An arginine on a strand of the target, an acyltransferase, is the landmark of this binding site. Its side chain offers a partner a positive charge, hydrogen-bond donors and a hydrocarbon stem to lean on. From there the site runs across loops rich in glycine and alanine to a group of aromatic residues.

Target sequence: MTQDGFDHGIPGNRYNPHAWVIGEPAIDEDVWIGAFTVIDGSGGLTIGFGCDVSTGVQIYTHSTVARCVTDRASPIERAATTIGRNVHIGANAIVLMGTTIGDHSIVAAGAVVREYTDAPPYSLIVGVPARVIVDGARKFQETAAGAGPE

The starting design is an 80-residue minibinder that meets this surface with its second and third helices.

Starting sequence: SARERDFARLDNLMAEEDYDGAYAFGQIVMQKVQALAAKIGQDDEAANSVDNNGEEVLDFLIAFDALYNEIYDAYREYKQ

This is the structural model for those sequences.
Amino acid sequence: MTQDGFDHGIPGNRYNPHAWVIGEPAIDEDVWIGAFTVIDGSGGLTIGFGCDVSTGVQIYTHSTVARCVTDRASPIERAATTIGRNVHIGANAIVLMGTTIGDHSIVAAGAVVREYTDAPPYSLIVGVPARVIVDGARKFQETAAGAGPE
Amino acid sequence: SARERDFARLDNLMAEEDYDGAYAFGQIVMQKVQALAAKIGQDDEAANSVDNNGEEVLDFLIAFDALYNEIYDAYREYKQ
């Protein structure tokens, strides 16, 4: 955010007054958007049903790195990010552009998910830079399966 | 464990409505989470340990995540 003389106001949105929603991301129902989040839909963002976007999370769909470091010889890059159904994104995690996170995955708190990461369903995504542990989140399905009718 | 003690301290601070303390200590625990994340990203043995002990580490990260969100929301309302 810029200092004095620029707009510090976060545009209104229907999710959380403390979230910065950029563009028009496609956010499905039952999605929790925490405070101090950046939800960048400018390059195309989908967030599936039932996701948690915890406090301090930043989700990107663009990058100005190339434009900046090439003296504007390169344009702003935009790449869509897709968050599947029932994905939990932990506090302060950063999801960089062009990323696909499959259904029922967990992005651990504090993780930085590199550009163009493709994580299959039920992944645990953890660390800086994040590592994708295939099926790392599946253990929760085993617990739920044991919770049959009483 | 050290993580269980950190949670107990955060829970106690919240129960006492010591939102300044909860916020301050919550940020210290977040720094520990970020250090753990950096170690996992840079060290194959640390990453393998998460996979092998994933339930405990994952449970910690999720529980801290939930508590950190609660602390932050309470602190914001406290400060207006």
């Amino acid at each position: 955010m810029t200092q004095d003389g620029f707009d510090h106001g976060i545009p209104g949105n229907r999710y959380n007054p403390h979230a910065w929603v950029i563009g028009e991301p496609a956010i499905d129902e039952d999605v929790w958007i925490g405070a101090f989040t950046v939800i960048d839909g400018s390059g195309g963002l989908t967030i599936g049903f039932g996701c948690d976007v915890s406090t301090g999370v930043q989700i990107y769909t663009h990058s100005t790195v190339a434009r900046c470091v090439t003296d504007r010889a390169s344009p702003i890059e935009r790449a869509a990010t897709t968050i599947g159904r029932n994905v939990h994104i932990g506090a302060n995690a950063i999801v960089l552009m062009g990323t696909t996170i499959g259904d029922h995955s967990i992005v651990a708190a504090g993780a930085v998910v590199r550009e163009y990461t493709d994580a299959p369903p039920y992944s645990l995504i953890v660390g800086v830079p994040a590592r994708v542990i295939v099926d790392g989140a599946r253990k929760f399905q085993e617990t739920a399966a044991g919770a049959g009718p009483e | 464990s050290a993580r269980e003690r950190d949670f107990a301290r955060l829970d106690n601070l919240m129960a006492e409505e010591d939102y300044d303390g909860a916020y301050a200590f919550g940020q210290i625990v977040m720094q520990k989470v970020q250090a753990l994340a950096a170690k996992i990203g840079q060290d194959d043995e640390a990453a393998n340990s998460v996979d092998n002990n994933g339930e405990e580490v994952l449970d910690f990260l999720i529980a801290f995540d939930a508590l950190y969100n609660e602390i932050y929301d309470a602190y914001r309302e406290y400060k207006q």

Every structure and every effect on binding described here is a computed prediction, and none has been measured. Each round applies one or two swaps to the binder and compares the variant with the best design so far.

## Round 1: Met30

For binding to the target, p.Met30Leu is predicted to be harmful. On binder helix 2, Met30 lies against the target's Ala91 and Asn92, whereas the leucine variant cannot be placed reliably. Both side chains are hydrophobic, so the longer, unbranched shape of methionine may be what suits this loop. Met30 stays.

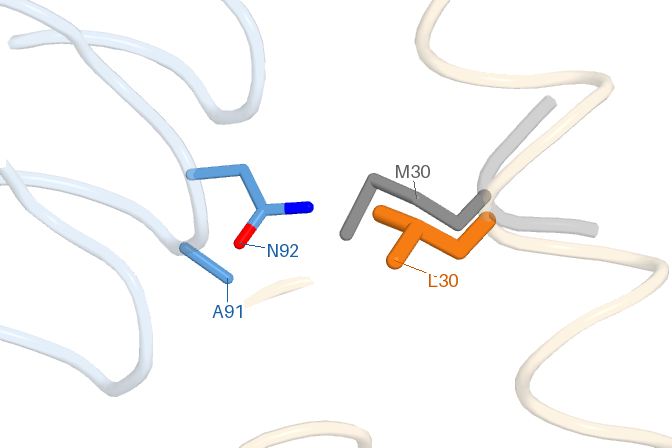
The p.Met30Leu swap beside target Ala91 and Asn92, with the old side chain gray, the new one orange and target residues blue. Only one of the repeated predictions is pictured each time, with dashes for its possible hydrogen bonds; the text follows the consensus of the predictions, so the two can differ.

## Round 2: Asp44 and Tyr72

Should the binder carry p.Asp44His and p.Tyr72Arg, its affinity is expected to fall. Asp44 forms a salt bridge with the target's landmark arginine, Arg131, while Tyr72 rests on target Ala35, Phe36 and Thr55. The variant's placement is uncertain, but losing the negative charge or bringing a positive one to a largely nonpolar patch could each be costly. Neither swap is kept.

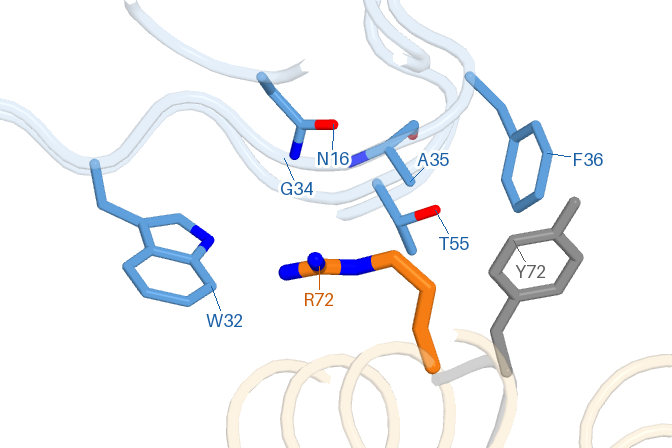
The p.Tyr72Arg swap near target Trp32, Ala35, Phe36 and Thr55.

## Round 3: Gly41 and Tyr68

The variant with p.Gly41Lys and p.Tyr68His is predicted to bind less avidly than the starting design. The backbone of Gly41 hydrogen-bonds to target Arg131, and Tyr68 covers target Ala91. No dependable complex emerges for the variant, which is dropped. Lysine may be repelled by the arginine, and histidine offers less packing surface.

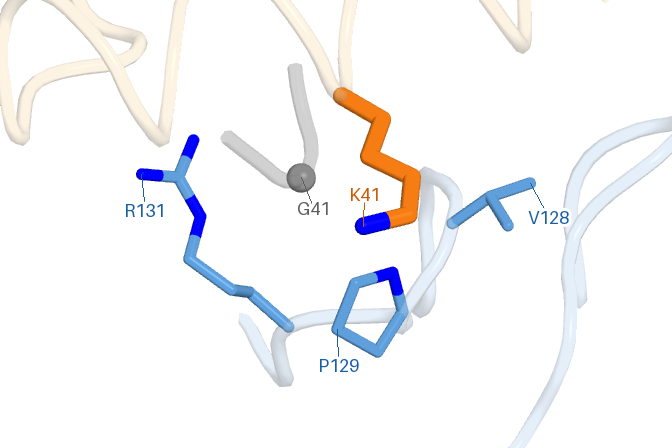
The p.Gly41Lys swap with target Val128, Pro129 and Arg131.

## Round 4: Val33 and Asp65

Against the best design so far, the variant with p.Val33Ser and p.Asp65Tyr loses on predicted affinity. Val33 touches target Ala109, and Asp65 hydrogen-bonds to target Ser54, His88 and the Ala91 backbone. The new contacts are unresolved, but a bulky phenol is unlikely to reproduce a carboxylate's bonds, and serine gives up hydrophobic surface. Both swaps are discarded.

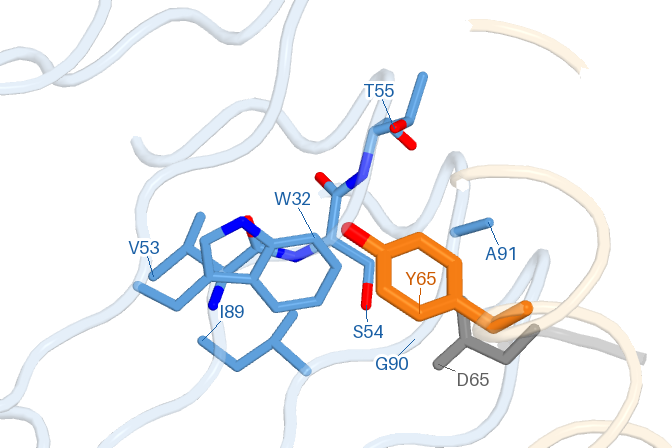
The p.Asp65Tyr swap, laid onto the earlier design's pose, near target Ser54, Thr55, Gly90 and Ala91.

## Round 5: Ala37 and Ile40

Together, p.Ala37Arg and p.Ile40Trp are computed to harm binding. Ala37 sits against target Gly127, close enough for a backbone-to-backbone hydrogen bond with target Val128, and Ile40 leans on target Val126 and Gly127. So close an approach may leave no room for large side chains. The variant finds no convincing fit and is set aside.

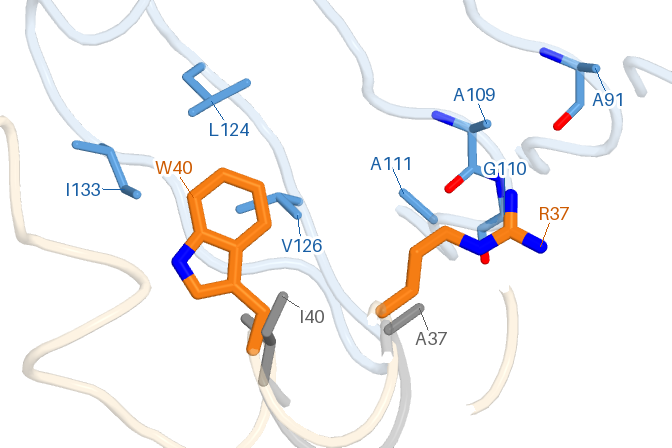
The p.Ala37Arg and p.Ile40Trp swaps, superimposed on the earlier pose, with target Ala109, Leu124, Val126 and Ile133.

## Round 6: Val33

With p.Val33Tyr, the binder's modelled affinity falls. Valine makes a compact hydrophobic contact with target Ala109, while the tyrosine's position cannot be established. The swap comes alone, so the loss belongs to this position, plausibly because the ring crowds the target loop. Val33 is retained.

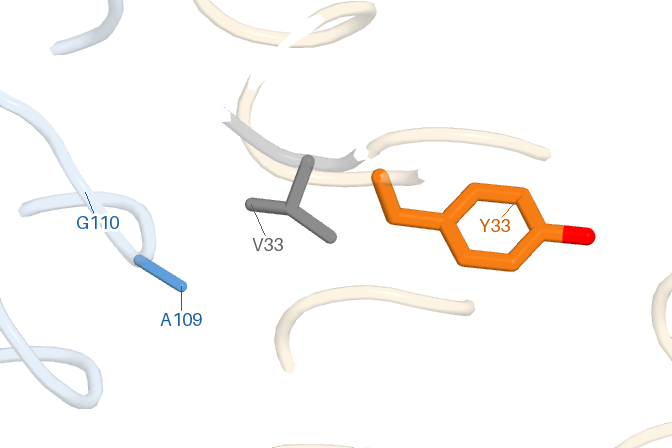
The p.Val33Tyr swap opposite target Ala109 and Gly110.

## Round 7: Gly41 and Arg76

A binder with p.Gly41Asp and p.Arg76Phe is expected to bind less avidly than the starting design. Gly41 reaches target Arg131 through its backbone, and Arg76 lies against target His18. An acid near an arginine looks attractive, but the end of binder helix 2 may need glycine's conformational freedom. Without a trustworthy structure the cause stays open, and neither swap goes forward.

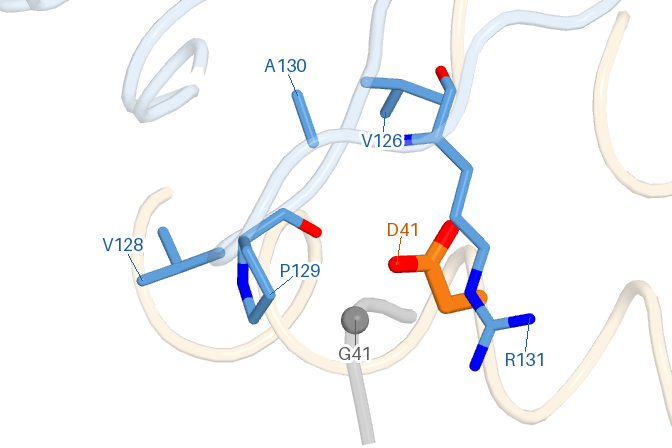
The p.Gly41Asp swap, laid onto the earlier pose, near target Val128, Pro129 and Arg131.

## Round 8: Met30 and Ala47

The variant with p.Met30Asn and p.Ala47Tyr loses to the best design so far on computed affinity. Met30 contacts target Ala91 and Asn92, and Ala47 contacts target Arg131; their replacements cannot be located with confidence. Asparagine, like leucine, may lack methionine's reach, though the tyrosine could equally be responsible. The pair is dropped.

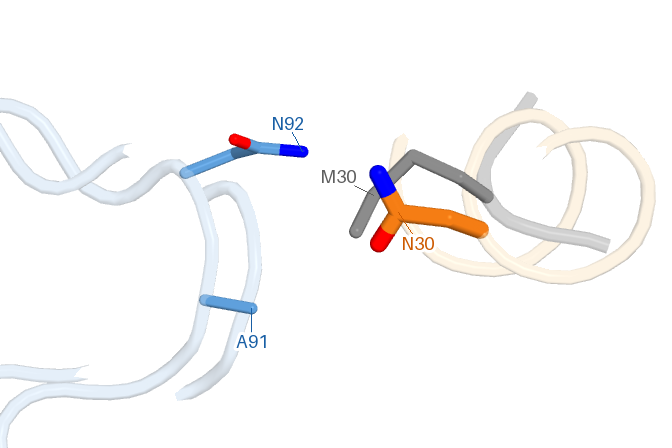
The p.Met30Asn swap beside target Ala91 and Asn92.

## Round 9: Asn69 and Asp73

The predicted effect of p.Asn69Ser with p.Asp73Leu on binding is harmful. Asn69 nestles against target Trp32 and Ser54 and hydrogen-bonds to both the backbone and side chain of target Thr55. Asp73 has no consistent partner. Serine may be too short to make asparagine's bonds, although the variant's geometry is too uncertain to tell. The starting design stands.

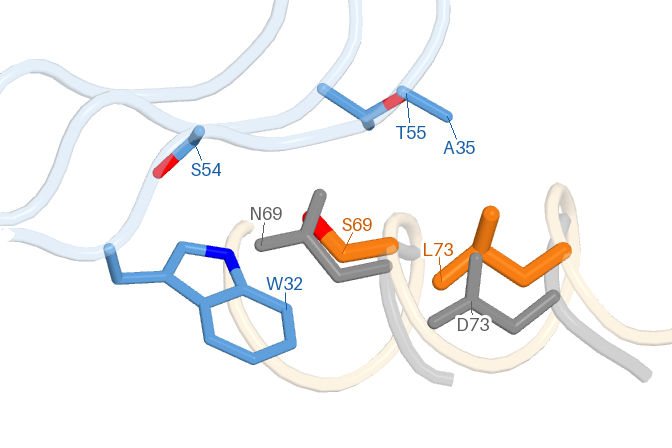
The p.Asn69Ser and p.Asp73Leu swaps with target Trp32, Ala35, Ser54 and Thr55.

## Round 10: Leu61 and Asp65

Should the binder take on p.Leu61Phe and p.Asp65Glu, its affinity is predicted to drop. Leu61 touches target Ala108, one helical turn from the hydrogen bonds of Asp65. The variant has no well-defined binding position and is not kept. Both swaps preserve chemical character while adding size, which suggests a snug fit here.

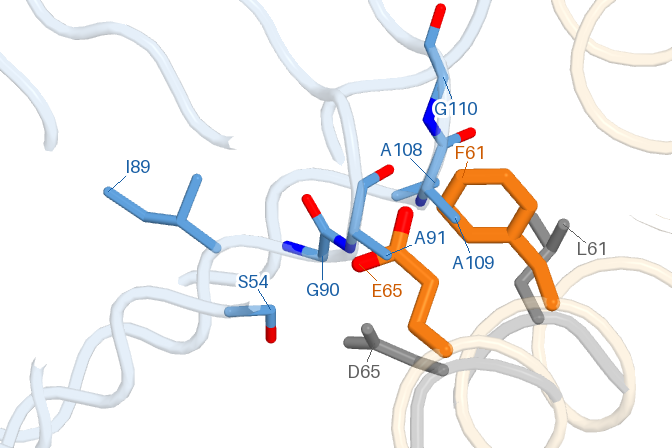
The p.Leu61Phe and p.Asp65Glu swaps, overlaid on the earlier pose, near target Ser54, Gly90, Ala91 and Ala108.

## Round 11: Asp43 and Asp44

The variant with p.Asp43Glu and p.Asp44Tyr is modelled as binding less avidly than the best design so far. Asp43, in a binder loop, only grazes target Arg131, while Asp44 supplies the salt bridge. The new arrangement is unclear, but a longer acid next door may be no substitute for that bridge. Both aspartates stay.

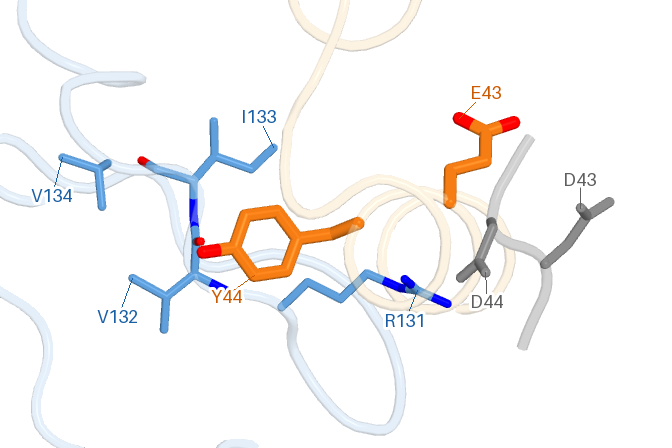
The p.Asp43Glu and p.Asp44Tyr swaps, laid onto the earlier pose, along target Arg131, Val132 and Ile133.

## Round 12: Ala37 and Leu58

Against the starting design, the variant with p.Ala37Thr and p.Leu58Lys loses on predicted affinity. Ala37 hugs target Gly127, and Leu58 lies against target Leu124 and Lys139. No reliable complex is obtained, but branched threonine could obstruct the close backbone approach, and lysine could bring like charges together. Neither swap is adopted.

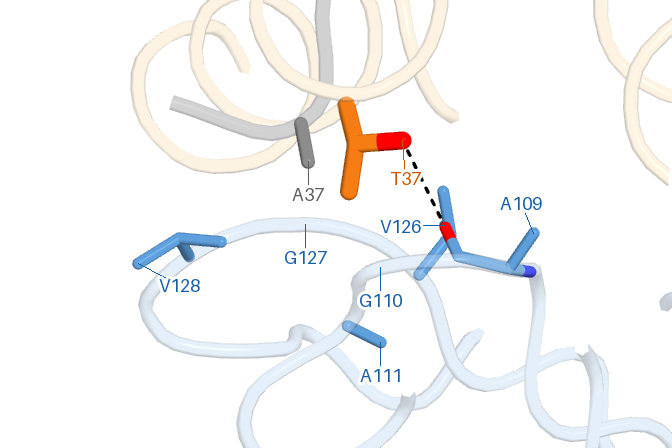
The p.Ala37Thr swap beside target Val126, Gly127 and Val128.

## Round 13: Tyr72

For binding to the target, p.Tyr72Val is predicted to be highly beneficial. Valine keeps the contacts with target Phe36 and Thr55 but gives up Ala35, and binder Asn69 loses its hydrogen bond to the Thr55 side chain. These losses do not explain the gain. Perhaps a compact nonpolar group lets the helix settle more comfortably than tyrosine or arginine does. This variant becomes the best design so far.

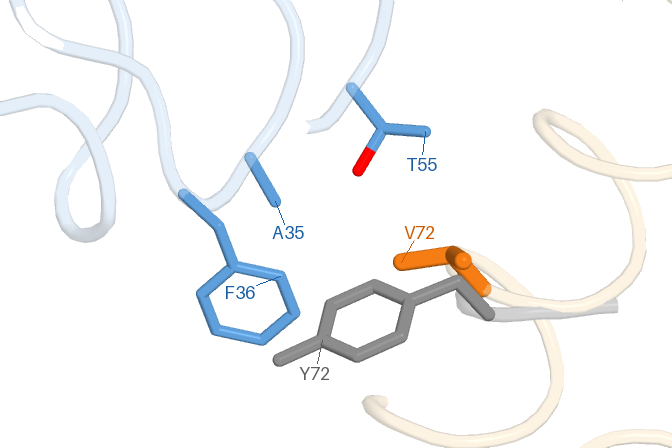
The p.Tyr72Val swap with target Ala35, Phe36 and Thr55.

## Round 14: Ala47 and Asn69

If the binder also carries p.Ala47Tyr and p.Asn69Leu, its expected affinity falls steeply. Ala47 abuts target Arg131, and Asn69 hydrogen-bonds to target Ser54 and the Thr55 backbone. A leucine side chain cannot form those bonds, a plausible reason why the variant no longer seats convincingly, but the tyrosine may share the blame. Both swaps are left behind.

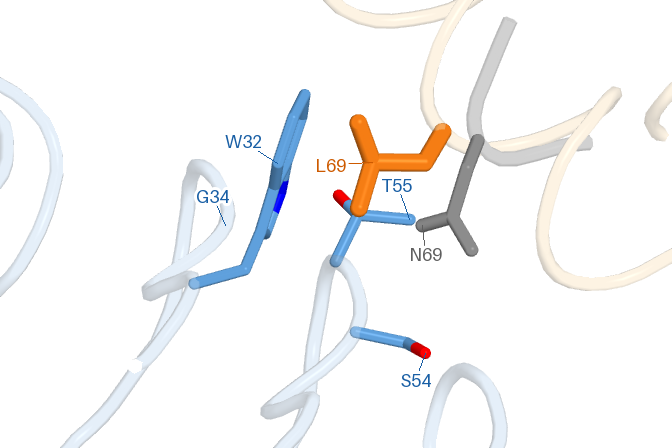
The p.Asn69Leu swap near target Trp32, Ser54 and Thr55.

## Round 15: Ile40 and Arg76

The variant with p.Ile40Pro and p.Arg76Val is predicted to bind far less avidly than the best design so far. Pro40 loses isoleucine's contacts with target Val126 and Gly127 and its backbone hydrogen bond to Arg131. Binder Val33 and Ala37 lose their hold too, suggesting that proline distorts helix 2. Val76 still meets target His18 and Phe36, but lacks arginine's His18 hydrogen bond and Ala35 contact. The pair is discarded.

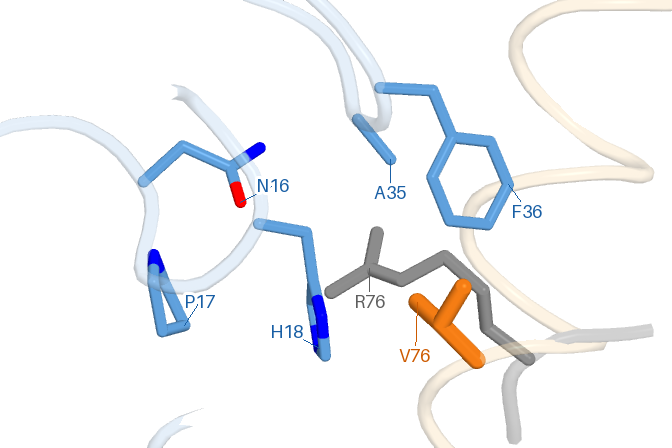
The p.Arg76Val swap with target His18, Ala35 and Phe36.

## Round 16: Ala38 and Tyr68

Against the best design so far, the variant with p.Ala38Gly and p.Tyr68His loses on modelled affinity. Tyr68 presses on target Thr55 and Ala91, which histidine only brushes, although binder Asn69 regains its bond to the Thr55 side chain. Position 38 skims target Val128 either way. Thinner packing may explain the loss, as may glycine's tendency to loosen helices. Neither swap is kept.

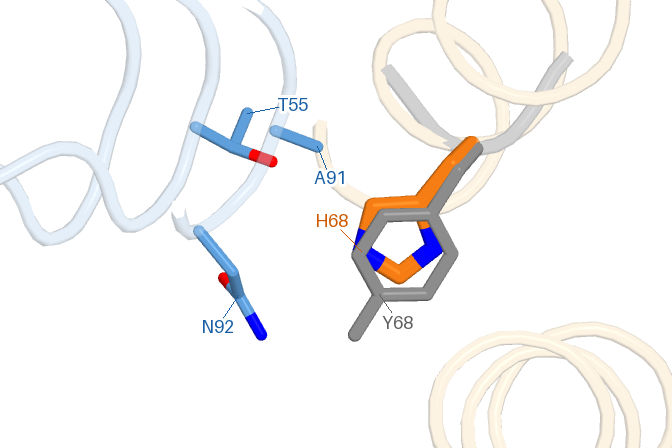
The p.Tyr68His swap beside target Thr55, Ala91 and Asn92.

## Round 17: Ile62 and Arg76

The combination of p.Ile62Phe and p.Arg76Ile is computed to benefit binding. Phe62 keeps the contact with target Phe140 and also reaches target Ile106. Ile76 stays on target His18 and Phe36, giving up the hydrogen bond and the Ala35 contact, while binder Asp65 now touches target Ala109. Fuller hydrophobic packing is a reasonable explanation, though neither swap can be credited alone. Both are carried forward.

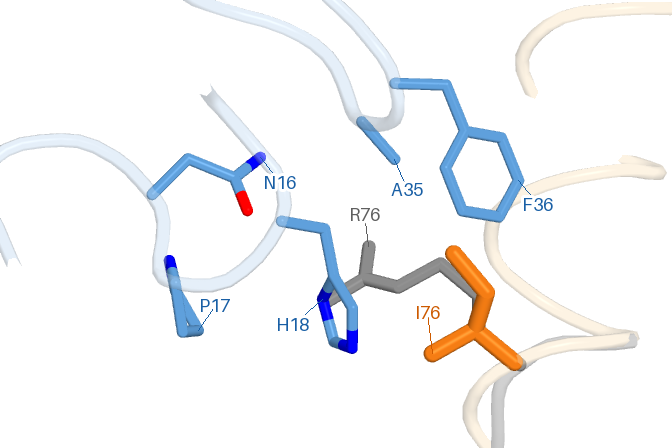
The p.Arg76Ile swap with target His18, Ala35 and Phe36.

## Round 18: Ala47

Should the binder add p.Ala47Phe, its affinity is predicted to fall sharply. Alanine sits against target Arg131, whereas the ring makes only glancing contact with Arg131 and Ile133. Binder Ala37 and Ile40 both come away from target Gly127, as though the added bulk shifts the neighboring helix. The round 17 design remains the best so far.

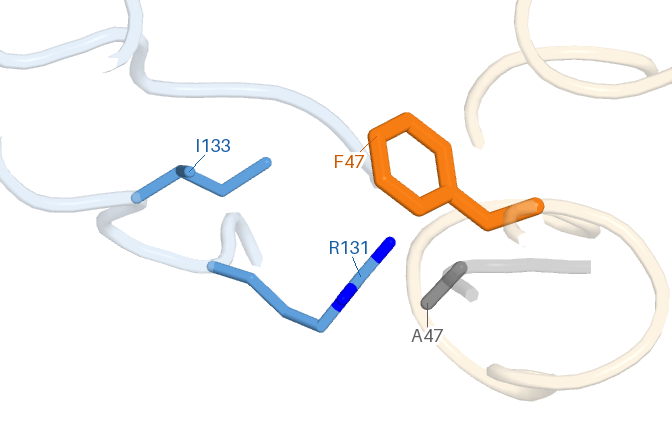
The p.Ala47Phe swap near target Arg131 and Ile133.

## Round 19: Ala47 and Asp51

The variant with p.Ala47Phe and p.Asp51Lys is expected to bind more avidly than the best design so far. Phe47 now rests on target Arg131 and Ile133, and Lys51 lies against Ile133, which aspartate hardly reaches. Binder Gln42 gains a hydrogen bond to the target's Val128 backbone, while the backbones of binder Ile40 and Gly41 lose theirs to Arg131.

Only the lysine separates this variant from that of round 18. Its long hydrocarbon stem, one turn from the ring, may help seat both on the target strand, though its effect without Phe47 is untested. Both swaps are kept.

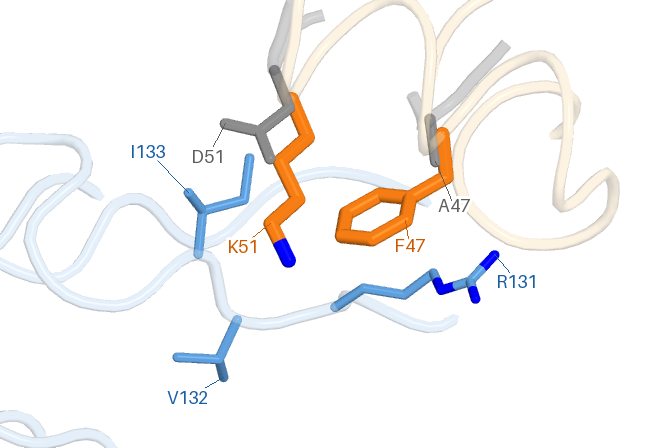
The p.Ala47Phe and p.Asp51Lys swaps along target Arg131, Val132 and Ile133.

## What the target favors

The best design overall carries p.Ala47Phe, p.Asp51Lys, p.Ile62Phe, p.Tyr72Val and p.Arg76Ile, and is predicted to bind far better than the starting design.

Final sequence: SARERDFARLDNLMAEEDYDGAYAFGQIVMQKVQALAAKIGQDDEAFNSVKNNGEEVLDFLFAFDALYNEIVDAYIEYKQ

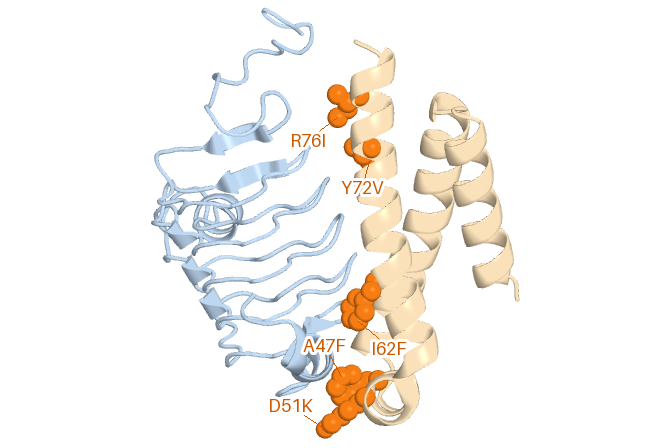
The whole final complex, with the target pale blue, the binder pale orange and side chains that differ from the start as orange spheres.

On binder helix 2, the predictions favor a close nonpolar fit to the target's loops: flexible Met30, compact Val33, small Ala37 for a backbone hydrogen bond, and Ile40, followed by Gly41. Early in helix 3, they favor an acid at position 44 facing target Arg131, and Phe47 when accompanied by Lys51.

Further along that helix, they favor a polar center, with Asp65 bonding to target His88 and Ala91, and Asn69 to target Ser54 and Thr55. Hydrophobic packing flanks it, from binder Leu58, aromatic Phe62 and Tyr68, and branched Val72 and Ile76. Valine in place of tyrosine at position 72 is the clearest single gain.

The predictions count against leucine at binder position 30, tyrosine at 33, and phenylalanine at 47 while Asp51 remains. Less certainly, since the evidence comes from paired swaps, they also advise against extra bulk at 37, proline in helix 2, positive charge at 41, 58 or 72, histidine at 68, and replacing the polar side chains at 44, 65 and 69.